Q: The target is co-chaperonin GroES from an uncultured virus: MKEIIPLGDKVVIKPIEETETQYGNIVVPDLGKEKPSMGEVVAAGKGRLSEYGKFIGTTVQVGDTVVVPNFGAQKVFVEGEEYLVCREQDIMCVIKETKQEDDK

The starting nanobody, numbered sequentially along its chain, is: QVQLVESGGGSVQAGGSLRLSCAASGQTSSIYEMGWFRQAPGKEREGVAALNLNSGRRYYADSVKGRFTVSLDNAKNTVYLQMNSLKPEDTALYYCAARVRVIRGGGQVAGDAYWGQGTQVTVSA

Structure prediction before any mutation:
């Protein structure tokens, strides 16, 4: 089994698809029909050096849902699975669902 | 280095309800997703429900959607599965699973899942 280990401040993202086959046996939510510019972070590099020589660690974490630009990420196929690789700074935002106070 | 302990299984009549719990201990800060799988006799293990702890997204199998609800108590590192309108087809051994992040090359990658021992759920006609 092959693994993608990002260098520097690179982040590996698995695009979110509408079919459950993208996630094995995990339940697929009832999402819209559009193919979103969203994905789940599956790997993140340790960080980069700033132009002033300071180390800037990567802040996104594995498991985060992120929005990526359509033209700024590189597609990579590993064992037939599609991934996106980009710099952390190219990630537009992290999406979090509001906590459910009524779940109790 | 993560331990998962399920509880709340038992026997119930069709149409009844049960609530399963899964308590995580050990290096729980590395967990980013917790979920429930089940395995009936003679069948393969199948996913039931999951909660991504980073994003808050919840996932359900079509067969349980609308009847089962997954939730989290962050303070106790405990995930629950509320099972309503139970059917005999829901009879199975229910497992808790946790996906963790691990360090590789100084960064993070998705690691292998941890599994609990399972708790039996039996639904009588």
């Amino acid at each position: 089994m092959k693994e993608i280990i990002p260098l520097g401040d690179k982040v590996v993202i698995k695009p979110i698809e509408e079919t459950e086959t993208q996630y094995g046996n995990i339940v697929v939510p009832d999402l819209g029909k559009e193919k979103p510019s969203m994905g789940e972070v599956v790997a993140a590099g340790k960080g980069r050096l700033s132009e002033y020589g300071k180390f800037i660690g990567t802040t996104v974490q594995v498991g985060d849902t992120v929005v990526v630009p359509n033209f700024g990420a590189q597609k990579v196929f590993v064992e037939g699975e599609e991934y996106l690789v980009c710099r952390e700074q190219d990630i537009m935002c992290v999406i979090k669902e509001t906590k459910q106070e009524d779940d109790k | 280095q993560v331990q998962l302990v399920e509880s709340g299984g038992g026997s119930v009549q069709a149409g009844g309800s049960l609530r399963l719990s899964c308590a995580a201990s050990g290096q729980t800060s590395s967990i980013y997703e917790m979920g429930w799988f089940r395995q009936a006799p003679g069948k393969e293990r199948e996913g039931v429900a999951a909660l991504n702890l980073n994003s808050g997204r919840r996932y359900y199998a079509d067969s349980v959607k609308g009847r089962f609800t997954v939730s989290l108590d962050n303070a106790k590192n405990t995930v629950y599965l509320q099972m309503n309108s139970l059917k005999p087809e829901d009879t199975a051994l229910y497992y808790c699973a946790a996906r963790v992040r691990v360090i590789r090359g100084g960064g993070q990658v998705a690691g292998d899942a941890y599994w609990g021992q399972g708790t039996q759920v039996t639904v009588s006609a």

All structures and binding effects here are computed predictions, presumably reasonable but not measured.

How does Y32→L/G105→D/G106→S in the nanobody fare?

A: It scores far below the starting design, which stays the reference. Y32 in CDR1 originally rests against the target's V62 and G63, while both CDR3 glycines graze target K46. The variant cannot be placed reliably, so its contacts are unknown. Leucine may cover the surface less well than an aromatic ring, or the new side chains may disturb CDR3.

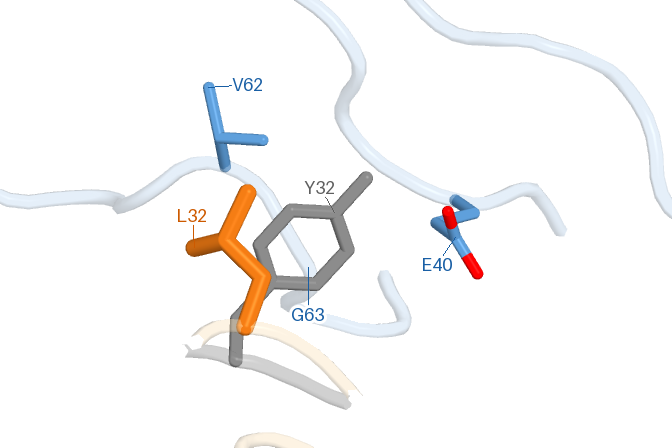
Y32→L is overlaid on the reference pose, with the old side chain gray, the new one orange, and target E40, V62 and G63 blue. Dashes in these pictures mark polar contacts in a single prediction; the discussion ignores those that don't recur across predictions.

Q: What about R101→I/Q108→F?

A: This variant ranks far lower than the reference and has no dependable pose. Both original CDR3 residues lie against target Q61, and Q108 also hydrogen-bonds to the target backbone at A44 and V62. Hydrophobic replacements remove side-chain hydrogen bonding near a polar residue, which may matter, though neither substitution can be blamed alone.

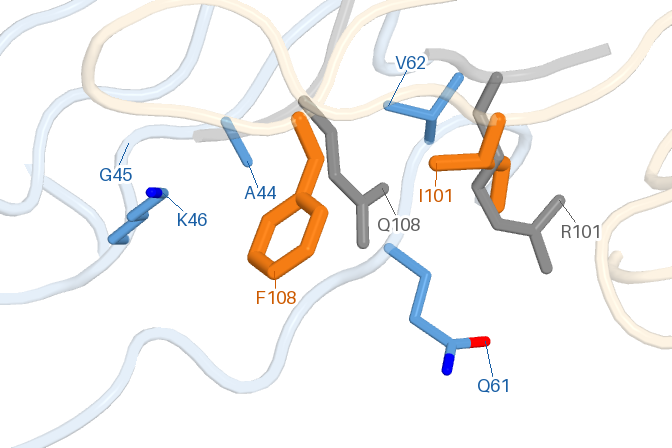
R101→I/Q108→F is shown with target A44, Q61 and V62.

Q: And Y32→S/A50→G/R99→H?

A: It scores far below the reference, and its placement is uncertain. Serine removes the ring that lay on target V62 and G63. Histidine, shorter than arginine and mostly neutral, is unlikely to preserve R99's salt bridge to target E40. The binder's A50 has no consistent target contact to lose.

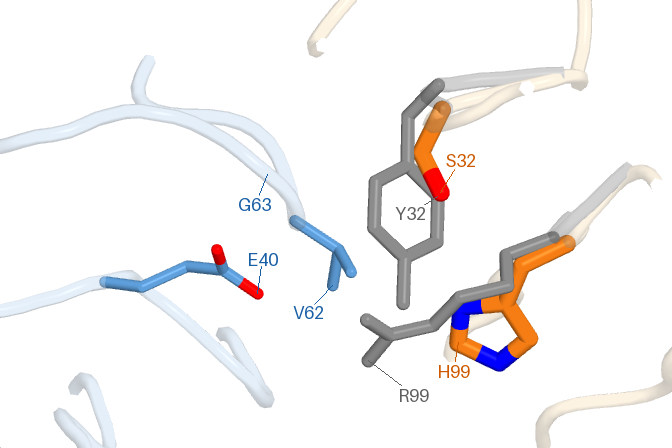
Y32→S/R99→H is overlaid on the reference pose near target E40, V62 and G63.

Q: What does Y59→D/G105→Y/G107→N do?

A: It ranks about level, so the reference stays. Binder position 59 makes no steady contact either way, and Y105 only brushes target K46, as glycine did. N107 trades light contact with target A44, G45 and K46 for packing on P6 and G45 and a hydrogen bond to P6's backbone. The pose shifts, and the added contacts bring no clear gain.

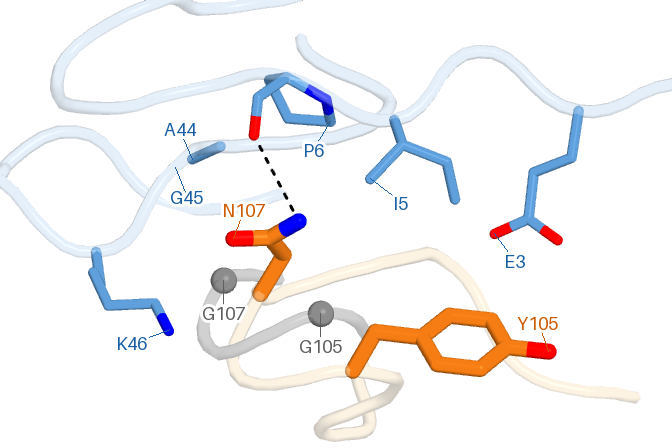
G105→Y/G107→N appears with target P6, G45 and K46.

Q: How does N52→L/Y59→N compare?

A: The score is essentially unchanged, and neither substitution is kept. In CDR2, L52 gives up asparagine's hydrogen bond to the backbone of target G63 and leans on target E40, while position 59 stays unengaged. As the pose shifts, the backbone bond to target E97 passes from binder S55 to N54, N54 leaves target G63, and R104 reaches target I5. Gains and losses plausibly cancel.

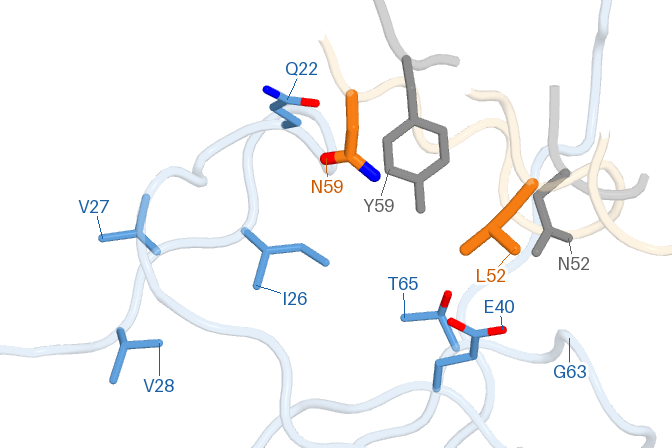
N52→L/Y59→N is drawn with target E40, G63 and T65.

Q: What happens with Y32→L/S55→W?

A: It ranks far lower than the reference, with no trustworthy pose. The ring against target V62 and G63 is again missing. S55 originally pairs its backbone with that of target E97, and a bulky tryptophan might obstruct so close an approach.

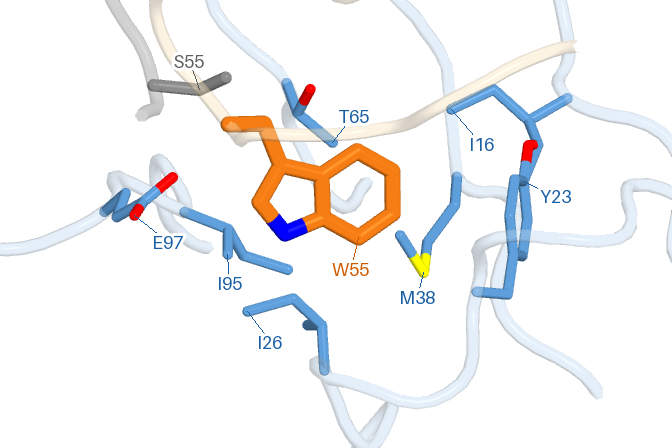
S55→W is shown among target T65, I95 and E97.

Q: Where does S55→A/R57→T/G105→L land?

A: It scores far below the reference, and its position on the target is unresolved. Alanine could in principle keep S55's backbone bond to target E97. R57 in CDR2 only grazes target I16, T65 and E97, and G105 is equally marginal at K46. These contacts do not explain so large a drop.

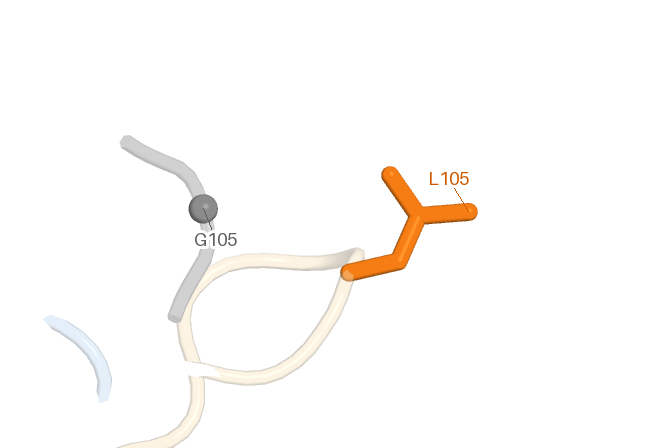
G105→L is overlaid on the reference pose, with no target residue near enough to draw.

Q: And Y32→L/S55→Y/G107→S?

A: This too scores far below the reference. It alters the binder's packing residue at target V62 and G63, its backbone partner for E97, and a glycine skimming A44 through K46. The new contacts cannot be read with confidence. Y32→L is now a recurring suspect, but it always comes with other substitutions.

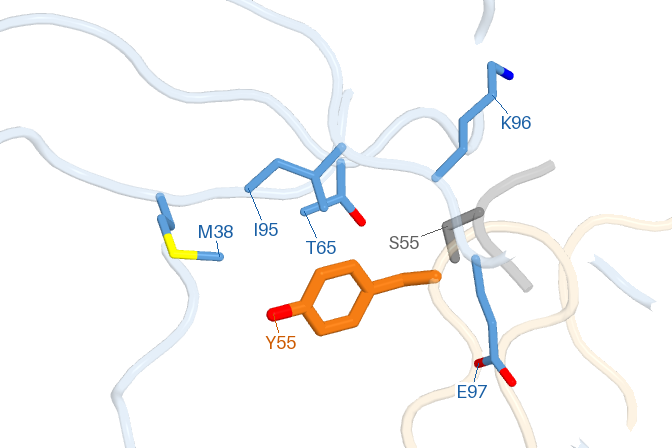
S55→Y is shown with target T65, I95, K96 and E97.

Q: What comes of R101→I/G107→K?

A: The variant ranks far lower than the reference and settles into no clear pose. Isoleucine lacks the reach and polarity of the arginine that lies along target Q61 and V62. Lysine puts a positive charge where glycine sits beside target K46, so repulsion is another possible cause.

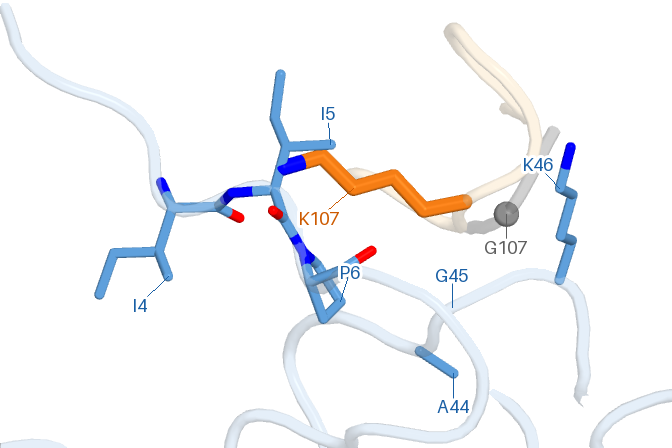
G107→K is overlaid on the reference pose beside target P6, A44, G45 and K46.

Q: How about R57→P/R58→L/R99→Y?

A: It scores far below the reference, with no reliable placement. In the reference, R57 lightly touches target I16, T65 and E97, R58 brushes Q100 and D103, and R99 forms the salt bridge to E40. Removing these arginines probably costs attraction to an acidic surface, and proline may also distort CDR2.

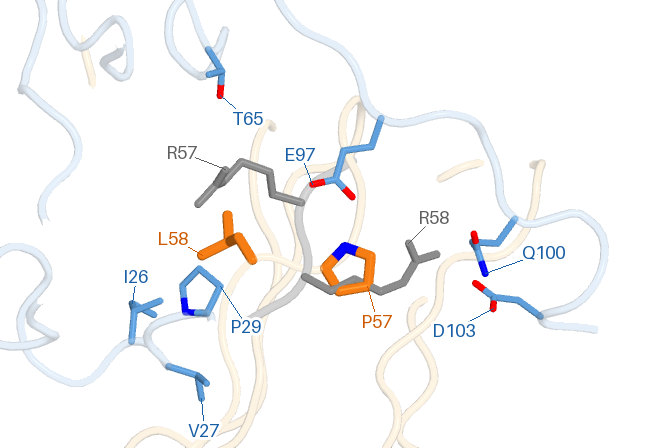
R57→P/R58→L is overlaid on the reference pose near target T65, E97, Q100 and D103.

Q: What does E33→W/R57→E give?

A: It ranks far lower than the reference, and its contacts are uncertain. The binder's E33 sits near target E40, so replacing it removes a like-charge pairing. However, tryptophan may be too large there, and E57 could create fresh repulsion where arginine approaches target E97.

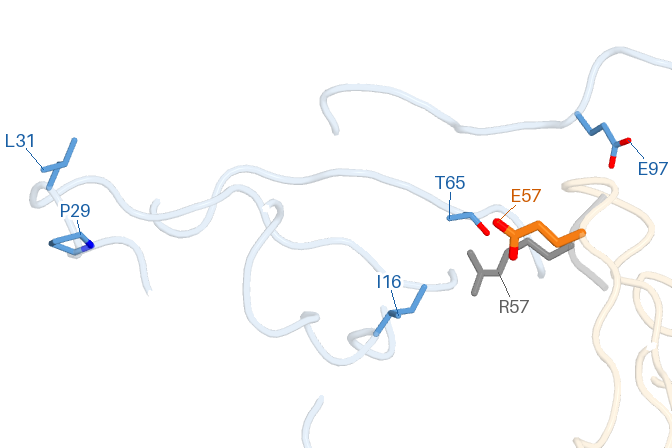
R57→E appears with target I16, T65 and E97.

Q: And Q108→Y/V109→I?

A: This variant scores above the reference and replaces it. Y108 keeps the backbone bond to target A44 but gives up glutamine's contacts with Q61 and V62. I109 still rests on target A43 and, being one carbon larger, also reaches E3. The pose shifts: binder N54 now hydrogen-bonds to target Q61, binder R101 stops packing there, and binder R104 meets target I5. Fuller packing with the backbone pairing intact may explain the gain, though the substitutions are not separated.

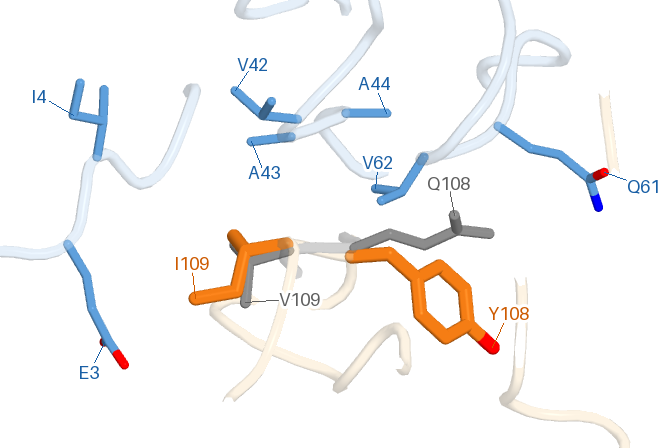
Q108→Y/V109→I is shown with target E3, A43, A44, Q61 and V62.

Q: What happens on adding N54→T/I103→E/A113→Y?

A: It ranks higher, and all three substitutions enter the reference. T54 loses asparagine's hydrogen bonds to target Q61 and D64 but packs against D64 as well as G63, retaining its backbone bond to K96. Binder positions 103 and 113 have no lasting contact before or after. Elsewhere in CDR2, N52 settles on target G63, R57 moves from target E97 to I16, and Y59 hydrogen-bonds to target E40. The compact, branched threonine may seat the loop better, but the CDR3 substitutions could contribute indirectly.

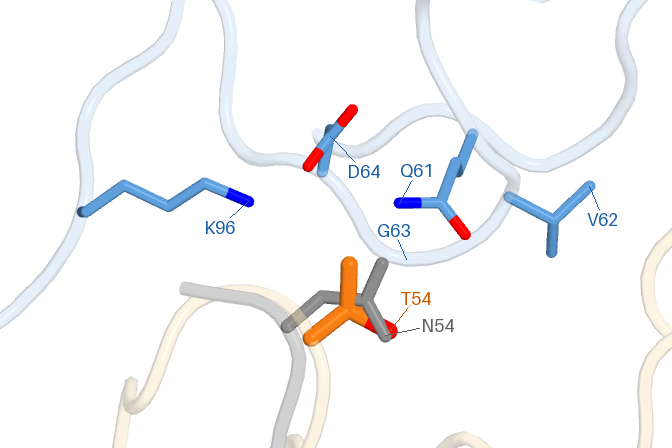
N54→T is drawn with target Q61, G63, D64 and K96.

Q: How does Y59→D/G107→Q/I109→M fare?

A: It scores far below the reference. D59 loses tyrosine's hydrogen bond to target E40. Q107 gains packing on target I5 and a bond to K46's backbone, while M109 touches E3 and A43 as isoleucine does. Binder E103 also gains a salt bridge to target K46, yet CDR2 loses contacts with target G63, K96 and Q100. The CDR2 losses may outweigh the CDR3 gains. That would fit Y59→D being tolerated earlier, when the tyrosine had no steady partner.

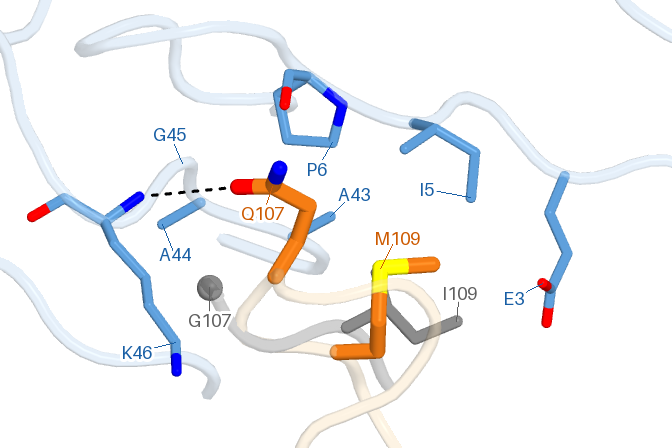
G107→Q/I109→M appears with target E3, I5, A43 and K46.

Q: What about Y32→K/S55→T?

A: The pair ranks far lower than the reference and cannot be placed with confidence. A flexible, charged lysine is probably a poor stand-in for the ring on target V62 and G63. Threonine adds a branch beside the backbone that pairs with target E97, which might crowd the loop.

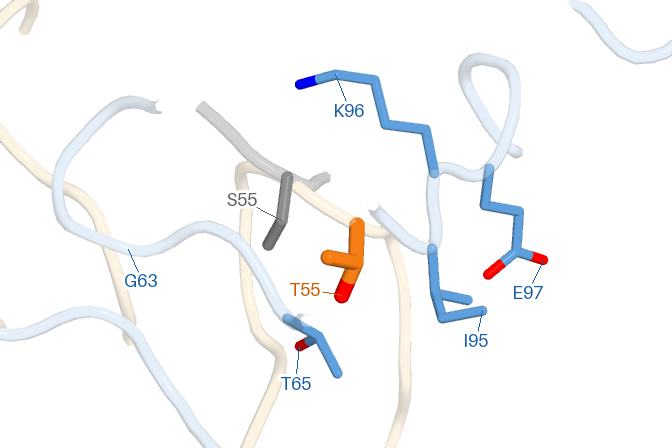
S55→T is shown with target G63, T65, K96 and E97.

Q: And Y32→R/Y108→K/A110→P?

A: It scores far below the reference, with no dependable pose. Besides removing the ring at target V62 and G63, it changes residues whose backbones pair with the target: Y108 with A44, and A110 with V42. Proline has no backbone NH to donate and suits strand pairing poorly, making it a plausible contributor.

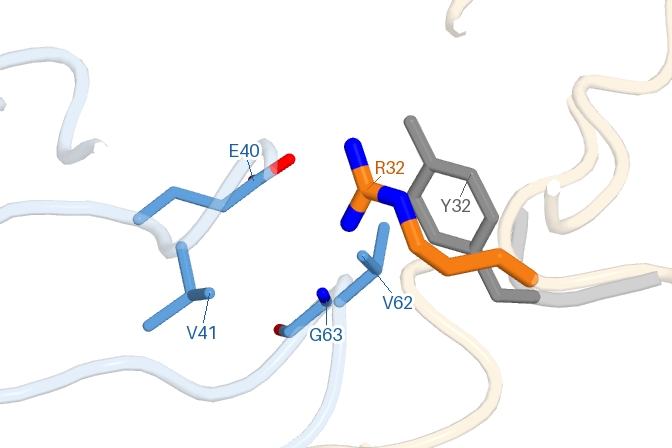
Y32→R is overlaid on the reference pose with target E40, V62 and G63.

Q: Where does T54→G/S55→T fall in the ranking?

A: It ranks far lower than the reference. G54 loses threonine's packing on target G63 and D64 and merely grazes K96 instead of bonding to it. T55 keeps the backbone bond to target E97 and picks up D64. Meanwhile, binder N52 loses its bond to target E40 and its packing on G63, and binder R101 loses a bond to target Q61. A side chain at 54 may help hold this whole region in place, although S55→T could share the blame.

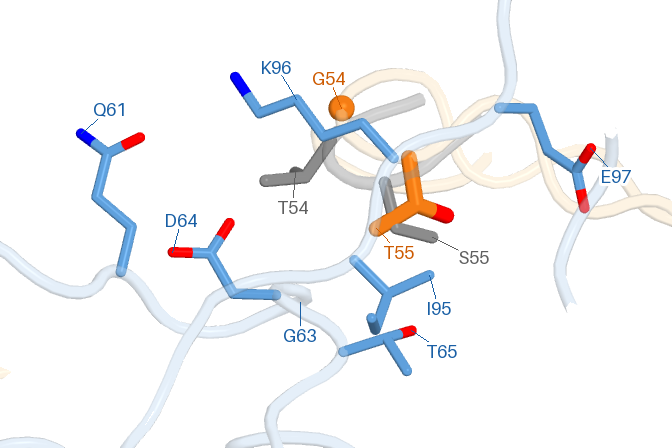
T54→G/S55→T is drawn with target G63, D64, K96 and E97.

Q: What does Y32→F/R58→N do?

A: It scores below the reference. F32 preserves the packing on target V62 and G63, consistent with the ring being what this patch needs. By this stage R58 rests on target Q100 and forms a salt bridge with D103, and the shorter, neutral asparagine does neither. That loss is the likelier cause, but the missing tyrosine hydroxyl cannot be excluded.

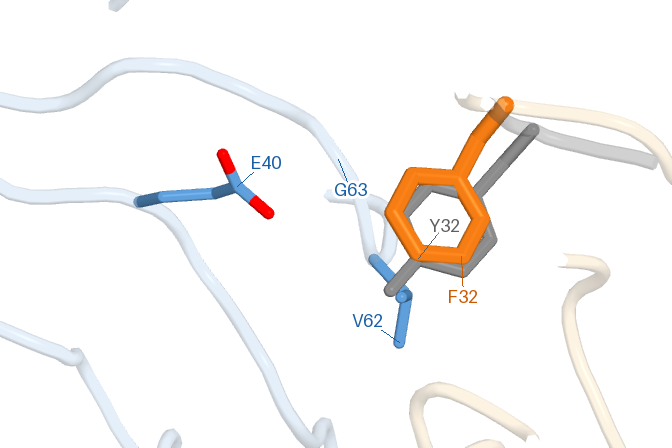
Y32→F is shown with target E40, V62 and G63.

Q: How does V100→P/G107→A/D112→P compare?

A: It ranks higher and becomes the reference. Where glycine only skims target A44 through K46, A107 rests against P6. Binder positions 100 and 112 make no consistent contact before or after, but binder E103 now packs and forms a salt bridge with target K46, which also bonds to the backbone of binder G105. The prolines may stiffen CDR3 in a suitable shape while alanine fills a small gap; their separate contributions are unknown.

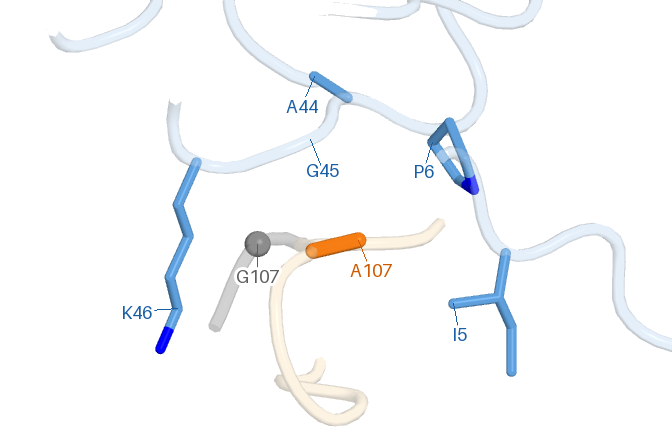
G107→A appears with target P6, A44, G45 and K46.

Q: Which design ranks highest overall?

A: It is the one carrying N54→T/V100→P/I103→E/G107→A/Q108→Y/V109→I/D112→P/A113→Y. It scores far above the start, and its interface is predicted with confidence. Its sequence is: QVQLVESGGGSVQAGGSLRLSCAASGQTSSIYEMGWFRQAPGKEREGVAALNLTSGRRYYADSVKGRFTVSLDNAKNTVYLQMNSLKPEDTALYYCAARPRVERGGAYIAGPYYWGQGTQVTVSA

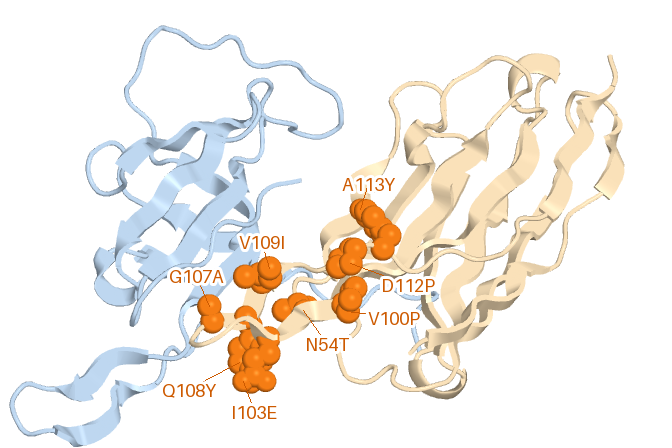
The whole final complex is shown with the target pale blue, the binder pale orange, and side chains that differ from the start as orange spheres.

Q: What does this target want from a binder?

A: The predictions favor a CDR3 that pairs backbone to backbone with the target, through binder G106, Y108 and A110 against target K46, A44 and V42. Modest nonpolar side chains accompany that pairing, with alanine at 107 on target P6 and isoleucine at 109 on E3 and A43. Prolines at 100 and 112 may support the loop without touching the target.

Around target Q61 through D64, they favor an aromatic ring at binder 32, a long polar arginine at 101 and a compact threonine at 54, with serine at 55 pairing with target E97. Complementary charges surround this core: binder R58 with target D103, binder E103 with target K46, and binder R104 with target E3. Binder N52 and Y59 supply hydrogen bonds to target E40.

The predictions disfavor variants that remove the ring at 32, strip arginines from 57, 58, 99 or 101, replace S55, or put glycine at 54 or proline at 110. Because every variant combines substitutions, each of these single-position preferences remains an inference.